Client: The target is a fimbrial protein from Pseudomonas aeruginosa: MEGYNLRATLEHNAFFTTCSTQKSTIDVNMGRPTAYDIKRGAVPDHGFSLDVVCEGLNPSIKPPVKVYFEGNSIQDGLLNLTGRGEAGVAQGVGISLTSSKGAALPFTQARALPLDWLASGAGTEMYRFVGSARYVATGGKITAGKADSILTYILEYN

The starting binder is a nanobody, numbered sequentially along its chain: QVKLEESGGGLVQAGGSLRLSCAASERLSDDDLMAWFRQAPGAEREFVAVIFWSSGYTYYADSVKGRFTISRDNAKVTVYLQMNNLKREDTAVYFCAVIPLKRSDGKWGTFTYWGQGTQVTVSS

A model of the two together, with the target as the first chain:
């Protein structure tokens, strides 16, 4: 069965060597909404998180941990489907990407978003980023087909 | 709303062992975290250990590595903290926490639900 999935993969661009994640790949099952539901905006949000543990930090002098994204984006917060324009791929549909705080997910380093700090121990910092994804109409006629996409998240610390 | 019920605290001599338990009132999802924190008198609450609910992946504060072990029982929706070789510095109120991906009000976002805390006292 072909599913409708958003996959985010980790690409590490940190300037210190001790940040890690438990999951290097995050799979988001987007469900199977109808064209009618997408067109009228009656589609669910699908949440995801990026959980990061960093060691060796000097909190008095280091910037917060941030994230930005790479992928086939139309603009910040709007991602094209994989293979857009090819036979068998849904048309007129994209994926809206929003942080839990309402910001469009940035596709450039200059607009990187901070992760939420969760906890601190001796030499250890835990962070979480929460985002959501939903199908949106991008204009034109919506056609059925594969509605998958992929993006890369890039962690920034320094 | 998830409710957390902690147990297992008490008085123990230095070098001894104690096992804390924390039962959650609701099932947890793949991206939920359960954690232990502690707070000594006059200090800020500090991280002790965390477990990723689905994968069982764990992480520990440096001060407890090798002495404390976090584990879970998925069927009972319960997290445990096995504390060995206890030191006077481990004296604190220990709090269980759940950090769900989705809040109880249906919104996405980071939020921590806390238990009531259980006292651990390590005597010399």
């Amino acid at each position: 069965m072909e599913g409708y999935n958003l996959r985010a993969t980790l690409e590490h661009n940190a300037f210190f060597t001790t940040c890690s994640t438990q999951k290097s790949t995050i799979d988001v099952n987007m469900g199977r909404p109808t064209a009618y539901d997408i067109k009228r905006g009656a589609v669910p949000d699908h949440g995801f998180s990026l959980d990061v543990v960093c060691e060796g930090l000097n909190p008095s002098i280091k910037p917060p941990v941030k994230v930005y994204f790479e992928g086939n984006s139309i603009q910040d917060g709007l991602l094209n489907l994989t293979g857009r324009g090819e036979a068998g791929v849904a048309q007129g549909v994209g994926i809206s990407l929003t942080s839990s705080k309402g910001a469009a997910l940035p596709f450039t380093q200059a607009r990187a978003l901070p992760l939420d700090w969760l906890a601190s121990g001796a030499g250890t910092e835990m962070y979480r980023f929460v985002g959501s994804a939903r199908y949106v109409a991008t204009g034109g006629k919506i056609t059925a087909g594969k509605a998958d996409s992929i993006l890369t998240y890039i962690l920034e610390y320094n | 709303q998830v409710k957390l019920e902690e147990s297992g605290g008490g008085l123990v001599q230095a070098g001894g062992s104690l096992r804390l338990s924390c039962a959650a009132s609701e099932r947890l999802s793949d991206d939920d975290l359960m954690a232990w924190f502690r707070q000594a008198p006059g200090a800020e609450r500090e991280f002790v250990a965390v477990i990723f609910w689905s994968s069982g992946y764990t992480y520990y504060a440096d001060s407890v590595k090798g002495r404390f072990t976090i584990s879970r029982d998925n069927a009972k929706v319960t997290v445990y903290l096995q504390m060995n070789n206890l030191k006077r510095e481990d004296t604190a109120v220990y709090f269980c926490a759940v950090i769900p991906l989705k809040r109880s009000d249906g919104k996405w976002g980071t939020f921590t639900y806390w238990g009531q805390g259980t006292q651990v006292t390590v005597s010399s």

Consultant: The structures and binding effects I describe all come from computation, not from measurements in a laboratory.

Client: The first mutant is R103K, in the binder's CDR3. The starting design has no reliable pose, so Arg103 has no contacts to go by. Is a gain, a loss or no change predicted?

Consultant: A large predicted gain, so this becomes the running best. Lys103 forms a salt bridge with the target's Asp45. Arginine is also positive, so charge alone doesn't explain it; the slimmer lysine may fit better.

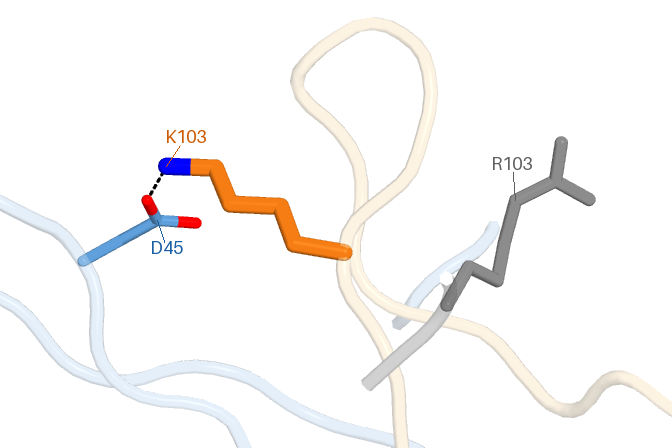
R103K by target Asp45, with the old binder laid onto the new pose; the old side chain is gray, the new one orange and target residues blue. Here and below, any dashes link polar atoms that lie close in one sampled model; the text follows the consensus of the predictions, so the two can differ.

Client: Asp30, in CDR1, just grazes the target's Lys23. Is the D30T mutant modelled as a stronger binder than the running best, or a weaker one?

Consultant: A weaker one, as modelled. Thr30 makes no lasting contact. The binder's Tyr59 gains a hydrogen bond to target Glu55, but its Asp31, Phe47 and Asp62 lose contacts with target Arg128, Gly121 and Ala122, respectively. The negative charge near Lys23 may help seat the whole binder.

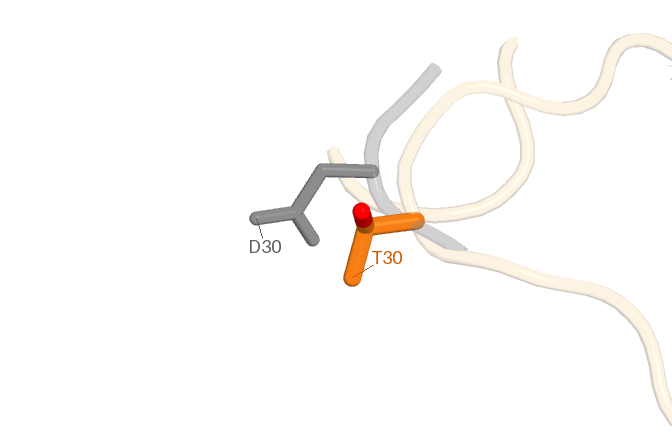
D30T, with no target residue near enough to be drawn.

Client: Ile99, in CDR3, lightly touches the target's Leu118 and Arg128. Would I99E be expected to bind more weakly or more strongly?

Consultant: Far more weakly, most likely. The model no longer settles on a pose. Despite the nearby arginine, a charge is probably costly beside the hydrophobic Leu118.

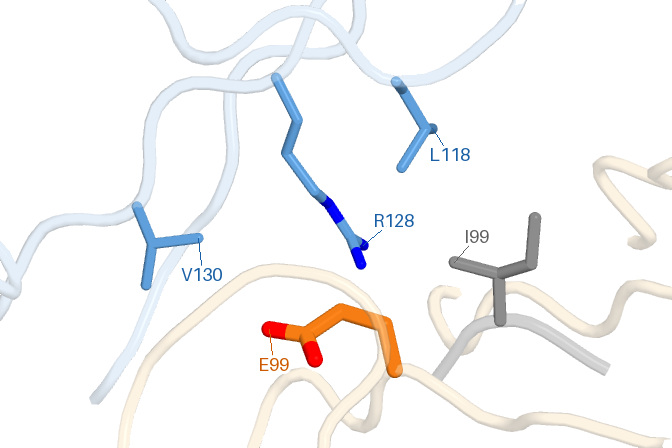
I99E, with target Leu118, Arg128 and Val130.

Client: Trp108, in CDR3, hydrogen-bonds to the backbone and side chain of target Asp45 and rests against His46, Gly47 and Ser132. Does W108Q retain, exceed or fall short of the running best's predicted binding?

Consultant: It falls far short in the prediction, with no dependable pose. Glutamine can donate hydrogen bonds, but presumably cannot replace the broad ring lying over that strand.

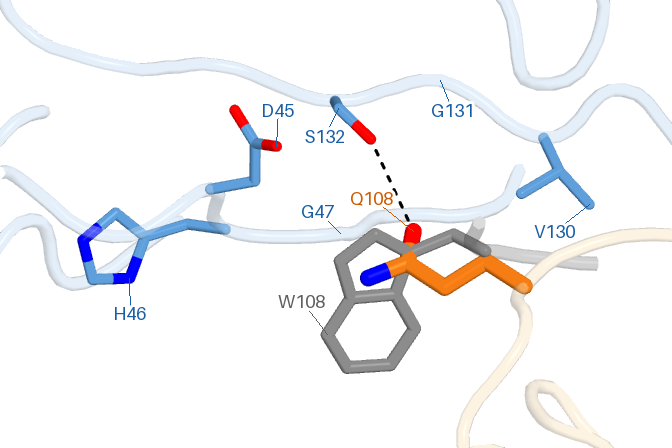
W108Q, with target Asp45, His46, Gly47 and Ser132 among the residues drawn.

Client: Ser55, in CDR2, hydrogen-bonds to the target's Gln22. Is the interaction likely to be reinforced by S55V?

Consultant: No, it is predicted to be undermined. Val55 only brushes Gln22. Valine has no hydroxyl, so the likely cost is the hydrogen bond serine makes in this design.

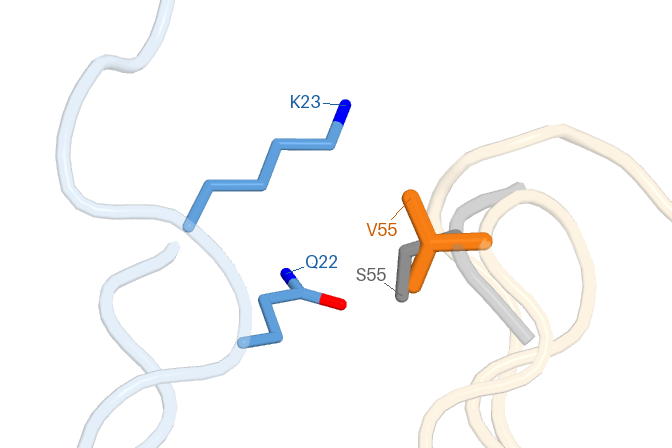
S55V, with target Gln22 and Lys23.

Client: Tyr59, also in CDR2, packs against the target's Val53 and Glu55. Does Y59Q damage predicted binding?

Consultant: It does; computed binding suffers. Gln59 still meets Val53 and hydrogen-bonds to Glu55, while the binder's Tyr57 gains a hydrogen bond to target Ser20. Those bonds apparently don't make up for the aromatic ring's packing.

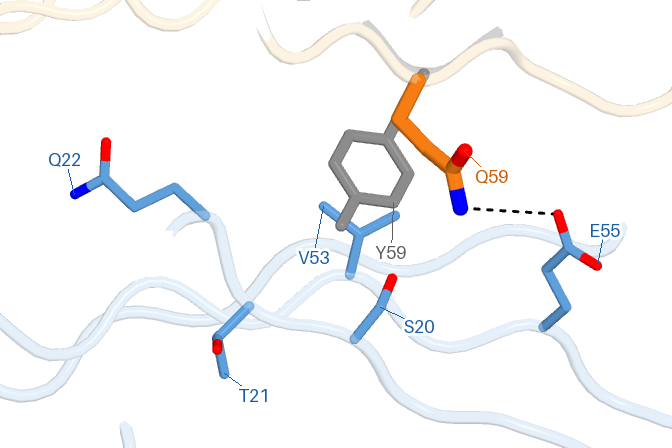
Y59Q, with target Ser20, Thr21, Gln22, Val53 and Glu55.

Client: Pro100, in CDR3, makes glancing contact with target Arg128. Gain, loss or no change from P100A?

Consultant: A predicted gain, and it joins R103K in the running best. The backbone of Ala100 hydrogen-bonds to Arg128, though that need not be the cause. Removing proline's ring may simply let the loop settle more comfortably.

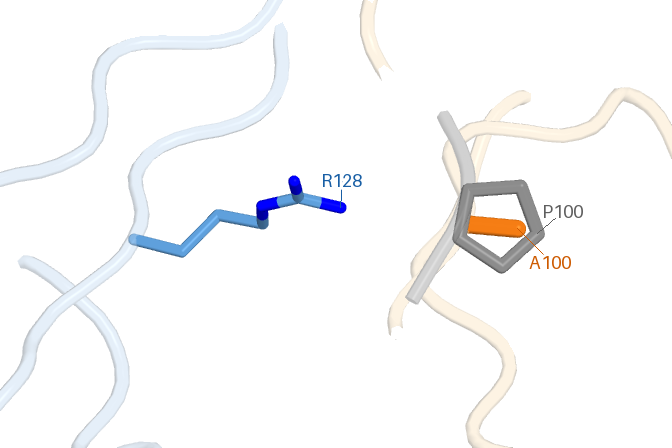
P100A, with target Arg128.

Client: Ile99 now packs against target Leu118. Which better describes I99L, a stronger binder or a weaker one?

Consultant: A weaker one, by prediction. Leu99 still reaches Leu118, but the backbone bond from binder Ala100 to target Arg128 disappears. Being hydrophobic seems insufficient here; isoleucine's branching close to the backbone may shape the loop.

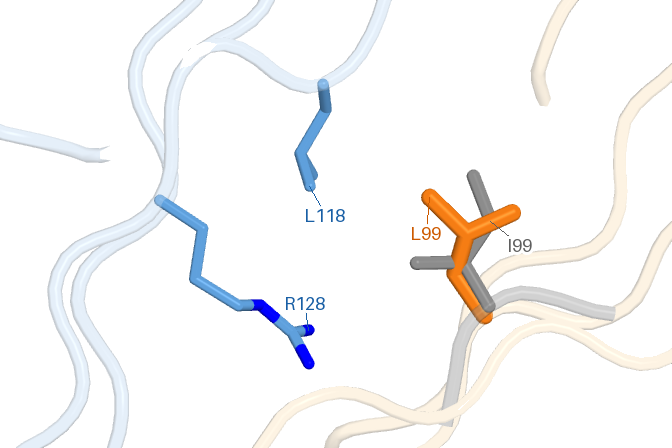
I99L, with target Leu118 and Arg128.

Client: With that same Ile99 against Leu118, would I99D bind more weakly or more strongly?

Consultant: Much more weakly, the model suggests, and no convincing pose emerges. Both acids do worse than leucine, which points to a site that needs a nonpolar side chain.

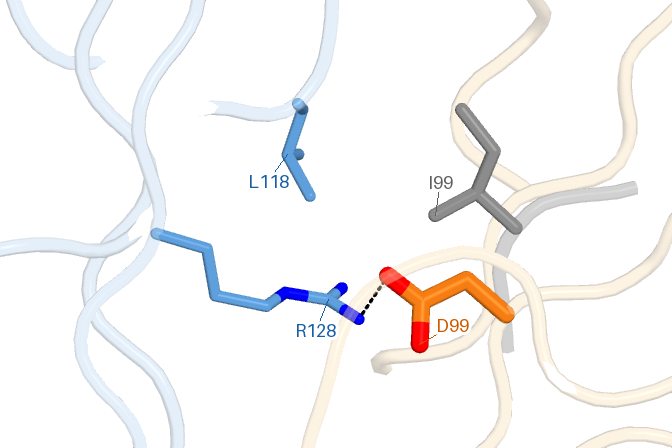
I99D, with target Leu118 and Arg128.

Client: Thr110, in CDR3, hydrogen-bonds to target Arg128 and lies against it. Does T110Y retain, exceed or fall short of the running best's binding?

Consultant: It is predicted to fall far short, leaving the pose uncertain. Tyrosine keeps a hydroxyl but holds it much farther out, and its ring probably crowds a spot suited to a small residue.

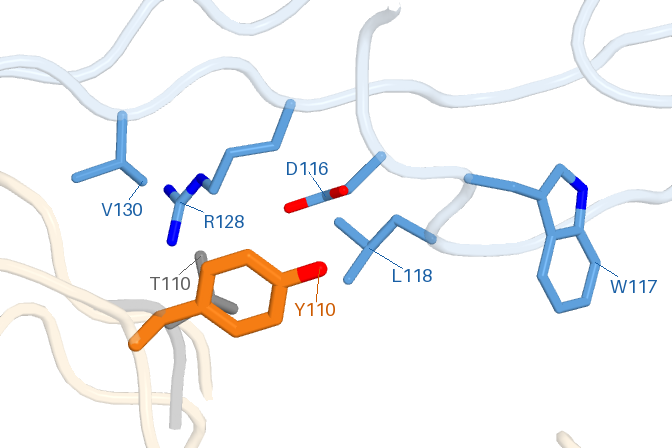
T110Y, with target Leu118, Arg128 and Val130 among the residues drawn.

Client: Leu33, in CDR1, skims the target's Asp51, Met126 and Arg128. Is L33A likely to reinforce the interaction?

Consultant: No, the prediction is that it weakens it. Ala33 has no consistent contact with the target. Leucine may fill a gap or support the neighbouring loops, despite its light touch.

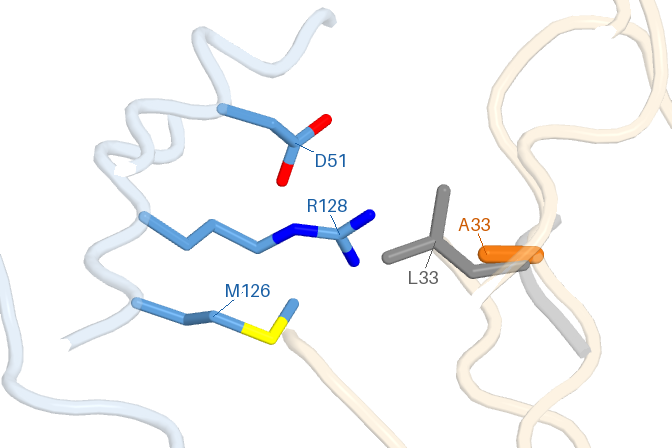
L33A, with target Asp51, Met126 and Arg128.

Client: Tyr57, in CDR2, leans on target Gln22. Does Y57K damage binding?

Consultant: It doesn't; predicted binding improves, and the running best now carries it too. Lys57 only grazes target Thr21 and Gln22, but other contacts shift. The binder's Phe47 now packs against target Ser120 and its Phe52 against Val53, while its Tyr59 hydrogen-bonds to Gln22. The bonds from binder Ser55 to Gln22 and Ala100 to Arg128 are lost. The benefit may come from this resettling, since the lysine itself contacts so little.

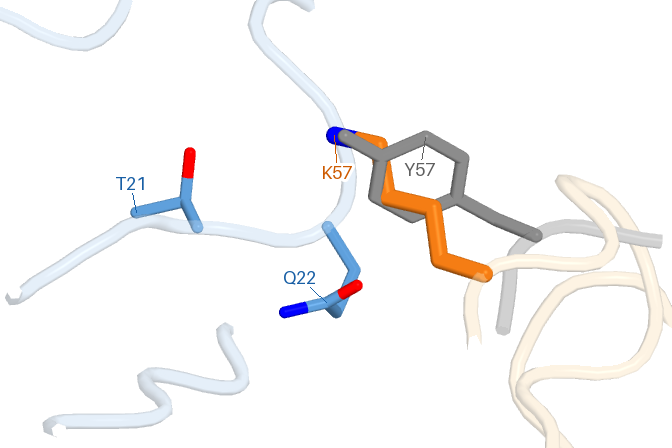
Y57K, with target Thr21 and Gln22.

Client: Ala100 now only brushes target Arg128. Gain, loss or no change from restoring proline with A100P?

Consultant: A predicted loss, even though Pro100 makes a backbone hydrogen bond to Arg128. Alanine is favored in both comparisons, whichever residue holds that bond, so the bond doesn't explain the preference. Loop flexibility remains a plausible reason.

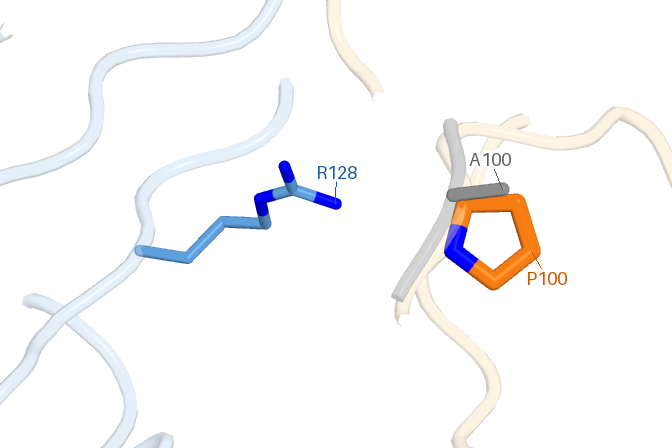
A100P, with target Arg128.

Client: Lys107, in CDR3, has no persistent target contact. Is K107R a stronger binder than the running best, or a weaker one?

Consultant: Neither; it is predicted to bind about equally, so lysine stays. Arg107 just reaches the target's Ser100. The substitution keeps the charge at what looks like the interface's edge.

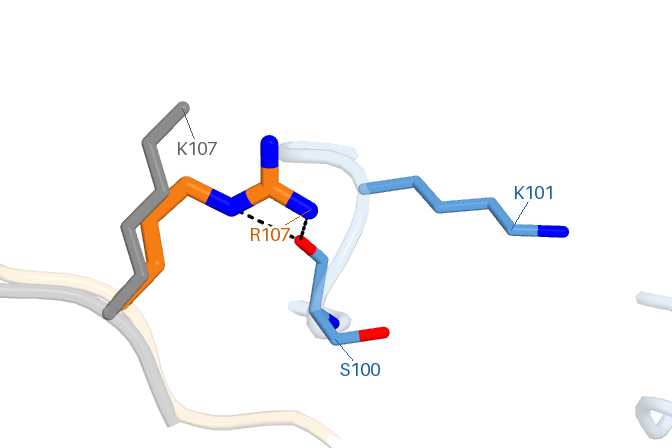
K107R, with target Ser100 and Lys101.

Client: Ser55 now has only a light contact with target Gln22. On this background, would S55V bind more weakly or more strongly?

Consultant: Probably neither; the predictions are roughly equal, and serine stays. Val55 packs against target Gln22 and Lys23, and binder Asp62 meets target Gly123. Serine's hydrogen bond had already gone with Y57K, which may be why replacing it now costs nothing apparent.

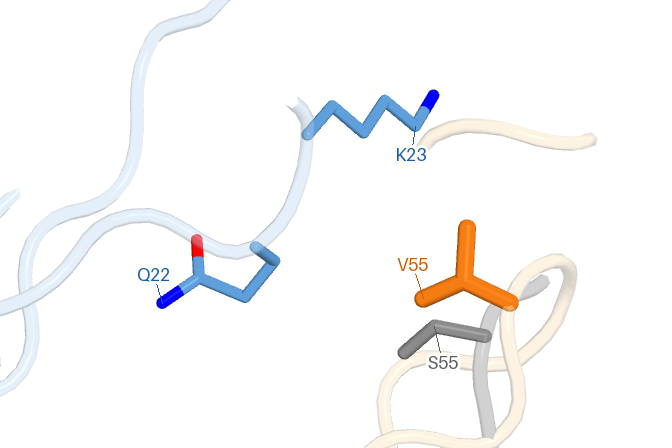
S55V on the Y57K background, with target Gln22 and Lys23.

Client: Which design is best overall?

Consultant: The one with Y57K+P100A+R103K. It has a confidently modelled interface and is predicted to bind far better than the start: QVKLEESGGGLVQAGGSLRLSCAASERLSDDDLMAWFRQAPGAEREFVAVIFWSSGKTYYADSVKGRFTISRDNAKVTVYLQMNNLKREDTAVYFCAVIALKKSDGKWGTFTYWGQGTQVTVSS

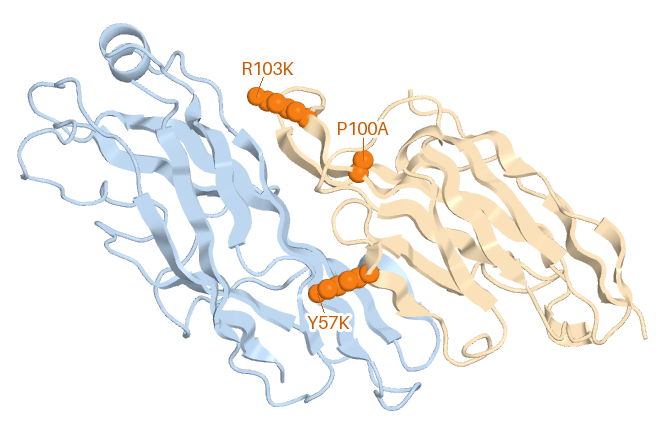
The final complex, with the target pale blue, the binder pale orange and the side chains that differ from the start as orange spheres.

Client: What does this target want from a binder?

Consultant: The predictions favor a CDR3 anchored around the target's Asp45, with Lys103 supplying a salt bridge and Trp108 a broad ring over His46 and Gly47. Near target Leu118 and Arg128, they favor isoleucine at binder position 99, alanine at 100 and the small threonine at 110.

In the other loops, they favor Asp30 near target Lys23, leucine's bulk at 33, lysine over tyrosine at 57, and aromatic Tyr59 across target Val53 and Glu55. Position 107 tolerates arginine, while 55 tolerates valine only in the design where serine's hydrogen bond is already absent.

The modelled interface also uses binder residues that were never varied. Asp31 and Lys65 form salt bridges with target Lys23 and Glu55, respectively. Phe47 and Val50 cover target Met126, Phe52 meets Val53, and Leu101 lies against Phe48 and Val130.

Above all, the predictions argue against acids at binder position 99, losing the ring at 108, a bulky aromatic at 110, and returning to arginine at 103.